User: Which surface of the target does this minibinder cover? The target is a putative acyltransferase from Planctomycetia, and its sequence may be only one domain of the protein. Here are the two chains.
Target: MEVTIRKAVAKDAVSIWEIRNASIRAQCAGYYSDKDVAIWTDGVPTERFVQSVVDKWHVAVVARAIVGTGVIDCLTGHIDGVFVSPDLMGHGIGTAMMRHLQEIAARCGLENLSLDSTLNAAAFYRKCGFTGERISQYHSPRGISLACIPMVKRVDSAGYSETH
Starting binder, 81 residues: GVKKFDTSHLSPKNQERHEILVERFMALNERLGKTEDPVKRKRIKQAQANAMDSLRRIGASKEALDYLKKEYKKVAGDDLF

Predicted complex (target, then binder):
């Protein structure tokens, strides 16, 4: 299976939103209440979401279909998520996306990456080299509170050639 | 314009690093002034603290560090450290 990762464009926003929601519903069930998951996945892409897509999101493509997505902020080094279509989980797409985001971070000159993992995803991020054990709360503007695990990873000397 | 600091005491590599870190710090400071969400504000402040730590490690002058702390305080209303 050949996976291509590229920067997202505005017309990808609907597909990204749908994959994000499908991944949340499939992966977060059993860790969070059905009510919270419903609120978290409710609605349609806003103009603000489309702008974020253009600015910070990347997509994984297989056979011309978007099957995964990931997002990084190059000023803060914060990753708001990595999402994979439930039908294609376990095929290394999430790992490939994370590797791509880390390459971007290096080019941006970042020394530190951060994320707030859902409880179900912490094992995946630990395999990617992130650390963090403390359970905290993410308070959504939509009025839900979700348990999360803040995690960090130090990256190599960013923005320059590896050692000389 | 952006304030420039004397970095002649730093290696050429660290002079470039210093410039990148100062630019990032000031871009984050501008974003902080436009951000009301407490979670996002905390994330920005942590990134500014990280940039400040990196500047200290490469040997940035007290003048440069004090300038950045002062600019942060104007926007945040608290001390970075």
């Amino acid at each position: 299976m050949e996976v291509t990762i590229r920067k997202a464009v505005a017309k990808d926003a609907v597909s990204i939103w749908e994959i994000r929601n499908a991944s949340i519903r499939a992966q977060c069930a059993g860790y969070y209440s059905d009510k919270d998951v419903a609120i978290w996945t409710d609605g349609v892409p806003t103009e603000r979401f489309v702008q974020s897509v253009v600015d910070k999101w990347h997509v994984a493509v297989v056979a011309r279909a978007i099957v995964g997505t990931g997002v990084i902020d190059c000023l803060t080094g914060h990753i708001d998520g990595v999402f994979v279509s439930p039908d294609l989980m376990g095929h290394g797409i999430g790992t490939a996306m994370m590797r791509h985001l880390q390459e971007i971070a290096a080019r941006c000159g970042l020394e530190n990456l951060s994320l707030d993992s859902t409880l179900n995803a912490a094992a995946f991020y630990r395999k990617c080299g992130f650390t963090g054990e403390r359970i905290s709360q993410y308070h959504s503007p939509r009025g839900i509170s979700l348990a999360c695990i803040p995690m960090v990873k130090r990256v190599d000397s960013a923005g320059y050639s590896e050692t000389h | 314009g952006v304030k420039k600091f004397d970095t002649s005491h730093l290696s050429p590599k660290n002079q470039e690093r210093h410039e990148i870190l100062v630019e990032r710090f000031m871009a984050l400071n501008e974003r902080l002034g436009k951000t009301e969400d407490p979670v996002k504000r905390k994330r920005i402040k942590q990134a500014q603290a990280n940039a400040m730590d990196s500047l200290r490690r490469i040997g940035a002058s007290k003048e440069a560090l004090d300038y950045l702390k002062k600019e942060y305080k104007k926007v945040a209303g608290d001390d970075l450290f």

Model: It covers a patch of loops and strands with several acids: Asp73, Asp80, Glu111 and Asp116. Between them lie Leu75, Thr76, His78, Gly109 and Leu110, with Tyr138 and Tyr160 also in reach. The binder lays helices 1 and 2 across this patch. On helix 1, Arg17 pairs with Glu111 and Arg31 with Asp73; on helix 2, Arg43 pairs with Asp116 and Arg57 with Glu111. The structures and the binding effects are all computed; however plausible, none has been measured.

User: Start with Arg24Lys, in the middle of helix 1. What does it do?

Model: It is predicted to destabilize the complex, so Arg24 stays. The arginine side chain hydrogen-bonds to the target's backbone at Cys108 and Gly109 and rests against Leu110. Lys24 keeps only light contacts there. Lysine is also positive but has fewer hydrogen-bonding groups, which probably matters here.

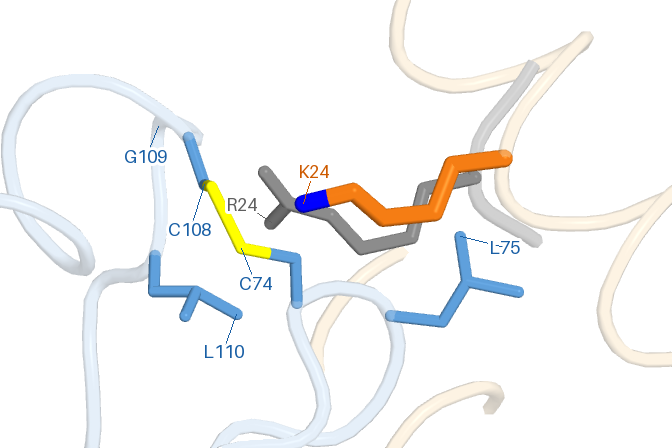
Arg24Lys, with the old side chain in gray, the new one in orange and target residues Cys74, Leu75, Cys108, Gly109 and Leu110 in blue. These views use one predicted model apiece and draw its polar contacts as dashes; the text goes by what most predictions agree on, which may be fewer bonds.

User: Next, three swaps together: Glu16Gln and Arg17Leu on helix 1, and Ala47Gly on helix 2?

Model: Predicted binding is greatly reduced, and none of the three is kept. Arg17 had a salt bridge to the target's Glu111, and Ala47 sat against Thr76; Glu16 had no steady contact. The variant has no reliable modelled pose, so its new contacts can't be read. Leucine cannot pair with an acid, a likely part of the loss, but the swaps aren't separated.

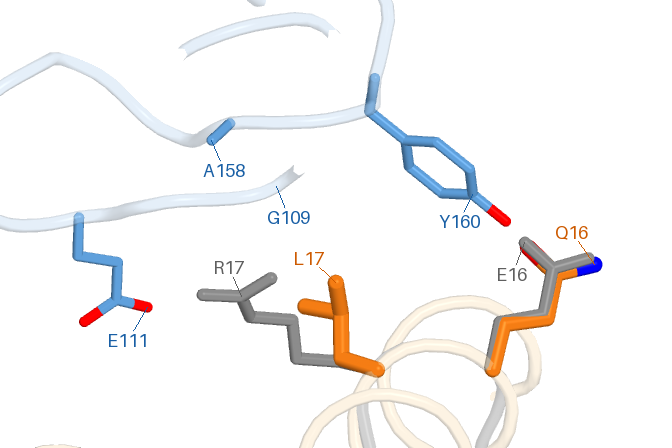
Arg17Leu and Glu16Gln, laid onto the earlier design's pose, near target residues Gly109, Glu111, Ala158 and Tyr160.

User: What about Lys13Phe, near the start of helix 1?

Model: The modelled interface deteriorates, and Lys13 remains. Neither side chain has a steady target contact, so the contacts don't explain the drop. Phenylalanine may simply be a poor choice where it finds nothing to pack against.

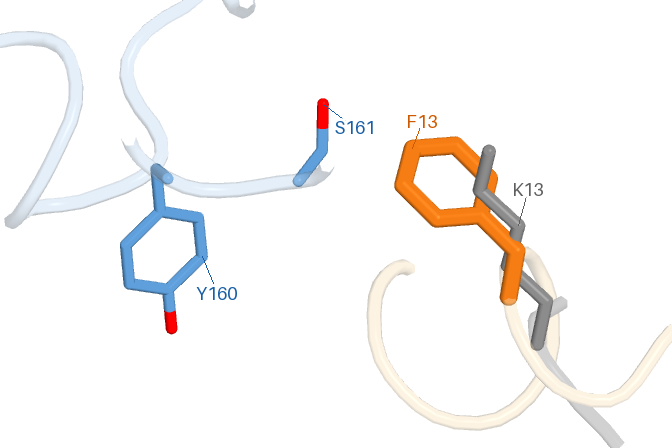
Lys13Phe, near target residues Tyr160 and Ser161.

User: And Glu16Leu, Arg17Gln and Arg31Thr, all on helix 1?

Model: This trio is predicted to destabilize the complex strongly, so the running best is still the starting design. Two salt bridges were at stake: Arg17 with Glu111, and Arg31 with Asp73, where Arg31 also packs on Leu75. Glutamine and threonine carry no charge to replace them, which plausibly contributes. Again the pose is unreliable, and the shares can't be divided.

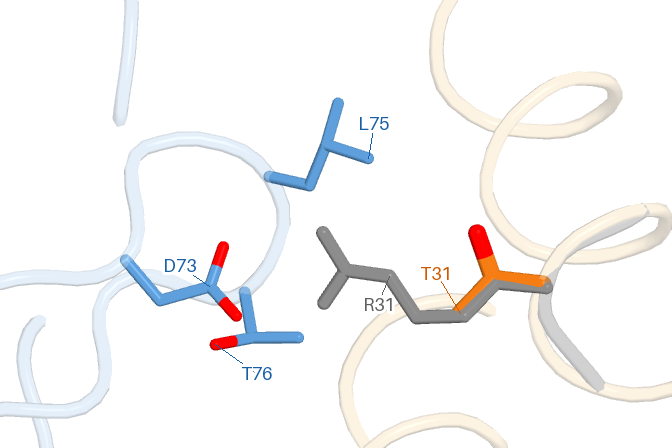
Arg31Thr, laid onto the earlier design's pose, near target residues Asp73, Leu75 and Thr76.

User: Now a single swap on helix 2, Ala47Tyr?

Model: Predicted binding falls sharply, and Ala47 is retained. The small alanine fits against the target's Thr76. Tyrosine is far bulkier, so crowding is a reasonable inference, though the model gives no dependable placement to confirm it.

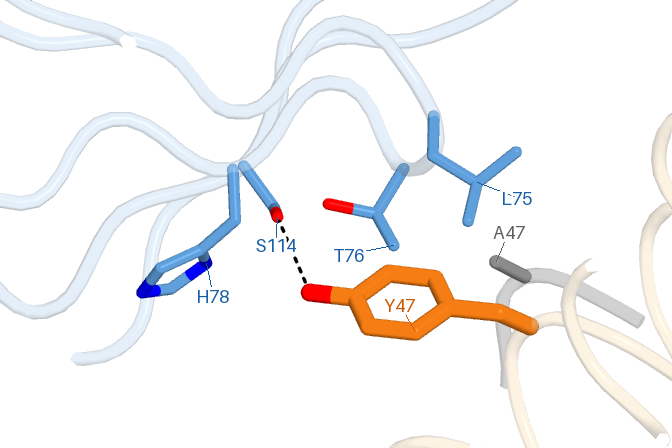
Ala47Tyr, near target residues Leu75, Thr76, His78 and Ser114.

User: One turn further along helix 2, what does Asn50Phe do?

Model: The modelled interface improves, and Phe50 joins the running best. Asn50 only grazed the target's Asn112; Phe50 packs on both Asn112 and Val152. A larger, nonpolar ring probably suits Val152 better. Elsewhere, Arg24 now reaches the backbone of Cys74 and Leu75 while giving up Gly109, and Leu28 also packs on Thr76.

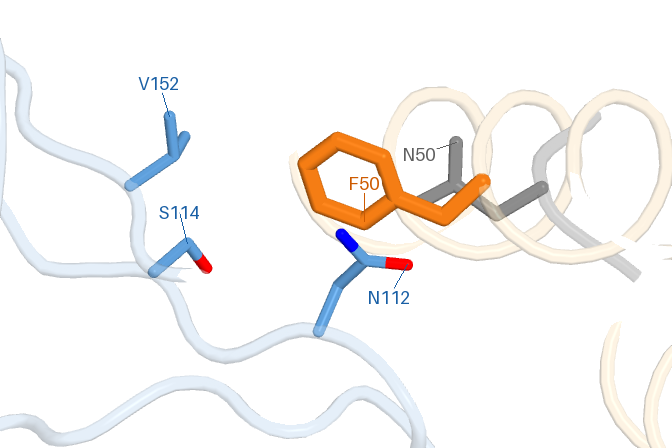
Asn50Phe, near target residues Asn112, Ser114 and Val152.

User: Onto that design, try Glu16Lys on helix 1, Leu65Lys on helix 3 and Leu80Asn in the tail?

Model: Together they are predicted to stabilize the complex, and all three are carried forward. Lys16 gains a slight contact with the target's Tyr160, where Glu16 had nothing steady. Positions 65 and 80 have no steady target contact before or after. The contacts therefore account for little of the gain, and no single swap can claim it.

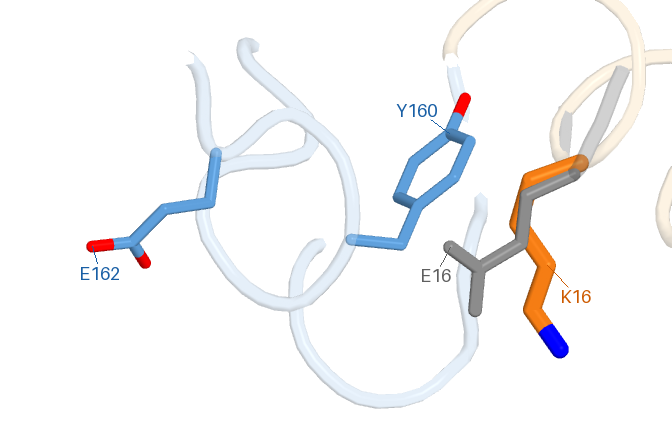
Glu16Lys, near target residues Tyr160 and Glu162.

User: Then Lys42Arg and Phe50Asn on helix 2, with Asn80Leu in the tail?

Model: Predicted binding is much reduced, so Lys42, Phe50 and Asn80 stay. Asn50 still packs on Asn112 but loses Val152, and Leu28 loses Thr76. Arg24 trades the backbone of Cys74 and Leu75 for that of Gly109, while Arg57 regains a salt bridge with Glu111. Positions 42 and 80 touch nothing steadily. Losing the nonpolar ring is the likeliest cause, though the swaps came as a set.

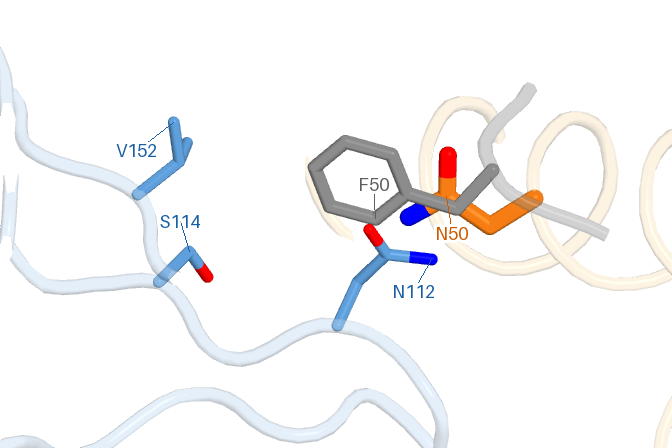
Phe50Asn, near target residues Asn112, Ser114 and Val152.

User: What if two arginines change, Arg31Tyr on helix 1 and Arg43His on helix 2?

Model: The pair is predicted to destabilize the complex badly; both arginines remain. Tyr31 still packs on Leu75 but swaps the salt bridge with Asp73 for a hydrogen bond. In the running best, Arg43 pairs with Asp80 and Asp116 and hydrogen-bonds to His78. His43 keeps hydrogen bonds to His78 and Asp116, without the salt bridges. Weaker positive charge facing these acids is a fair explanation for the pair as a whole.

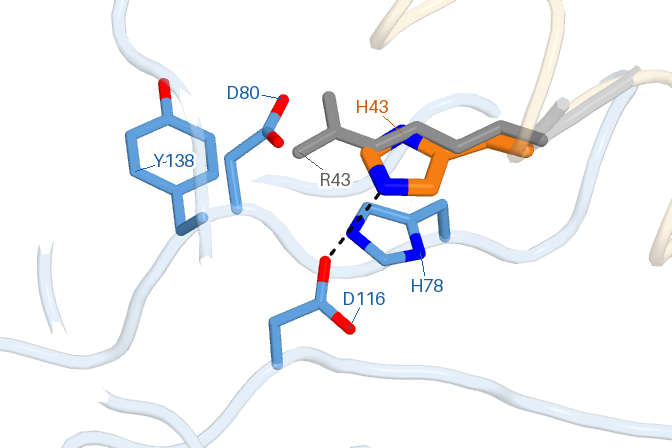
Arg43His, near target residues His78, Asp80, Asp116 and Tyr138.

User: And the same two positions as Arg31Asn and Arg43Lys?

Model: Again the modelled interface deteriorates severely, and neither swap is adopted. Neutral Asn31 cannot form a salt bridge with Asp73, which probably hurts. Lys43 keeps its positive charge, but the variant's pose is too uncertain to show whether it still reaches Asp80, Asp116 or His78.

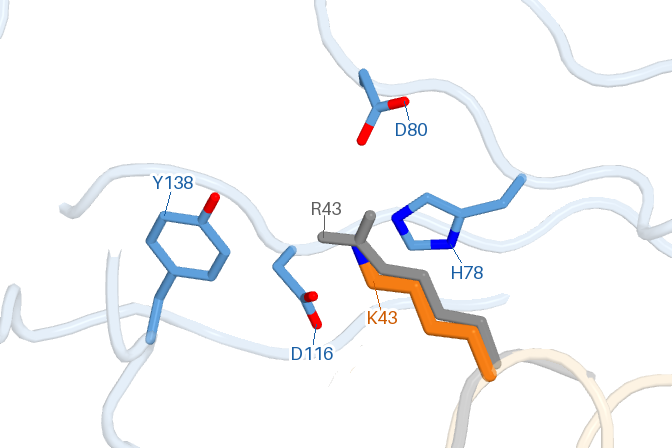
Arg43Lys, laid onto the earlier design's pose, near target residues His78, Asp80, Asp116 and Tyr138.

User: Would a gentler change do, Arg31Lys with Val39Thr at the start of helix 2?

Model: Predicted binding is still reduced, though less drastically, and both originals stay. Lys31 keeps the salt bridge with Asp73 and the packing on Leu75. Thr39 still packs on Tyr138 and adds a hydrogen bond to the backbone of His139. The only listed loss is Ala27's packing on Leu75, so the contacts explain the result only in part.

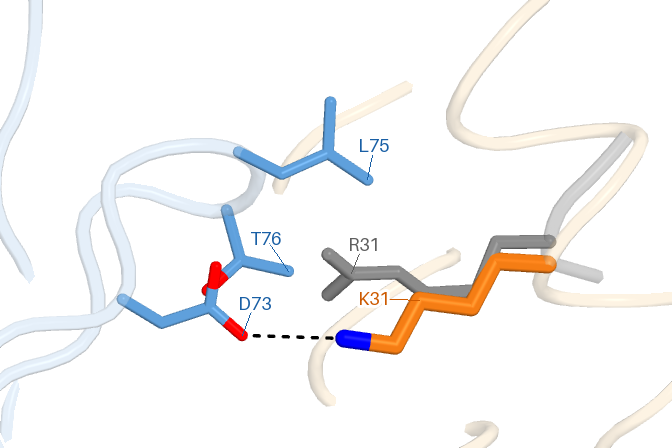
Arg31Lys, near target residues Asp73, Leu75 and Thr76.

User: Leu28Val on helix 1 looks small. What happens?

Model: It is predicted to destabilize the complex by a large margin, so Leu28 is kept. Leucine packs on Leu75 and Thr76; valine holds only Leu75, and neighbouring Ala27 loses its own packing there. The shorter side chain probably leaves this nonpolar contact underfilled.

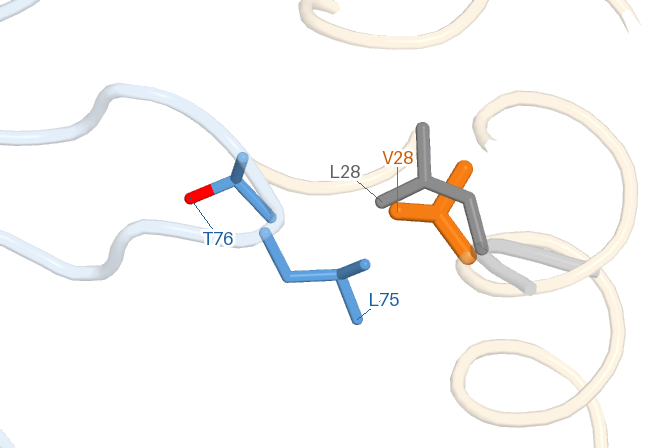
Leu28Val, near target residues Leu75 and Thr76.

User: How about Arg17Lys and Ile20Val, also on helix 1?

Model: The modelled interface worsens, and the running best is unchanged. Lys17 preserves the salt bridge with Glu111. Val20 loses Ile20's light contacts with Gly109 and Tyr160, and Phe50 no longer packs on Val152. Reduced nonpolar contact fits the drop, but the two swaps can't be told apart.

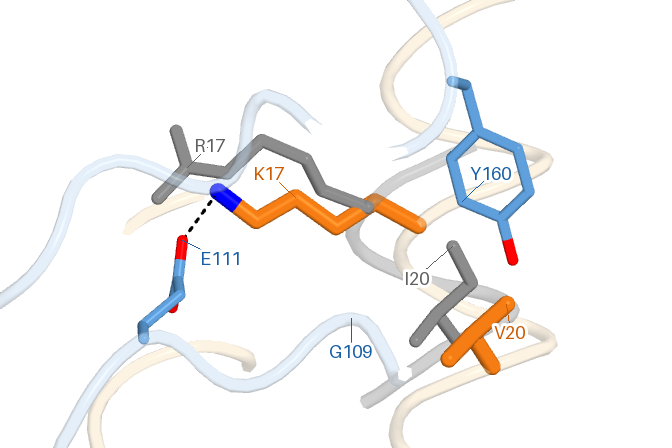
Arg17Lys and Ile20Val, near target residues Gly109, Glu111 and Tyr160.

User: Next, Leu21Asn on helix 1 with Lys42Arg on helix 2?

Model: Predicted binding is improved, and both enter the running best. Leu21 merely brushed Glu111, whereas Asn21 hydrogen-bonds to it; a polar side chain plausibly suits an acid better. Arg24 also regains the backbone of Gly109. Position 42 has no steady contact either way, so its share is unknown.

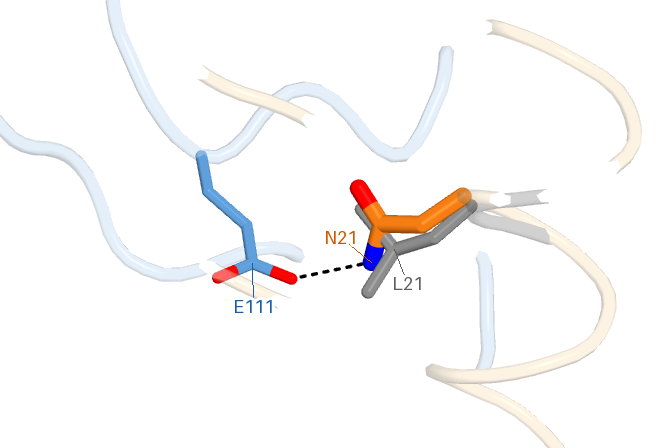
Leu21Asn, near target residue Glu111.

User: And Lys13Gln, back near the start of helix 1?

Model: Predicted binding is essentially unchanged, so Lys13 stays. Gln13 gains just a faint contact with the target's Ala158, apparently too little to matter.

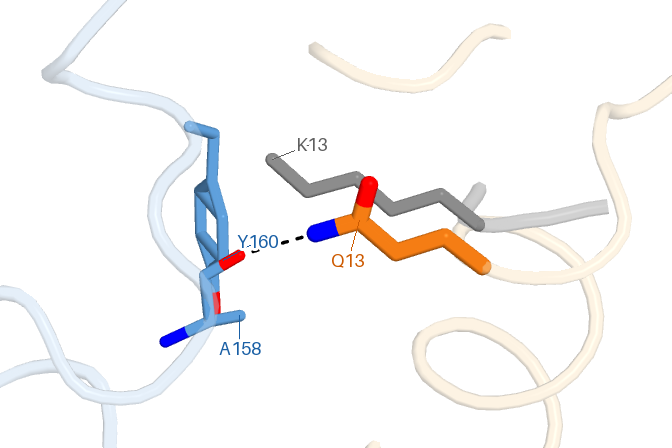
Lys13Gln, near target residues Ala158 and Tyr160.

User: Which design is the overall best, then?

Model: The one carrying Glu16Lys, Leu21Asn, Lys42Arg, Asn50Phe, Leu65Lys and Leu80Asn. It is predicted to bind far better than the starting design, with a confidently modelled interface.
Best design: GVKKFDTSHLSPKNQKRHEINVERFMALNERLGKTEDPVKRRRIKQAQAFAMDSLRRIGASKEAKDYLKKEYKKVAGDDNF

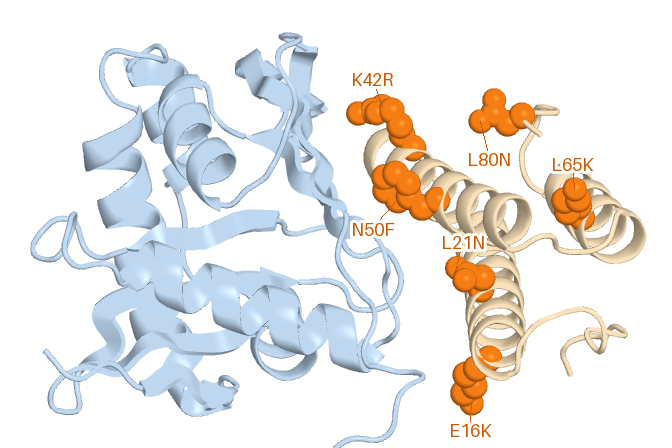
The whole complex, with the target in pale blue, the binder in pale orange and the side chains that differ from the start as orange spheres.

User: What does this target want from a binder?

Model: The predictions favor positive side chains facing its acids: Arg17 toward Glu111, Arg31 toward Asp73, and Arg43 toward Asp80 and Asp116. Neutral replacements at 17 and 31 appear only in strongly weakened variants, but always alongside other swaps. Even lysine at 17, 31 or 43 never came out ahead, with the same caveat. At 24 the evidence is cleaner: arginine, reaching the target's backbone, is preferred to lysine.

Between the charges, the predictions favor close nonpolar packing: leucine rather than valine at 28, small alanine rather than tyrosine at 47, and phenylalanine at 50 against Asn112 and Val152. Asparagine at 21, beside Glu111, looks favorable, though it arrived with Lys42Arg. At the edge, position 13 tolerates lysine or glutamine, but phenylalanine is best avoided.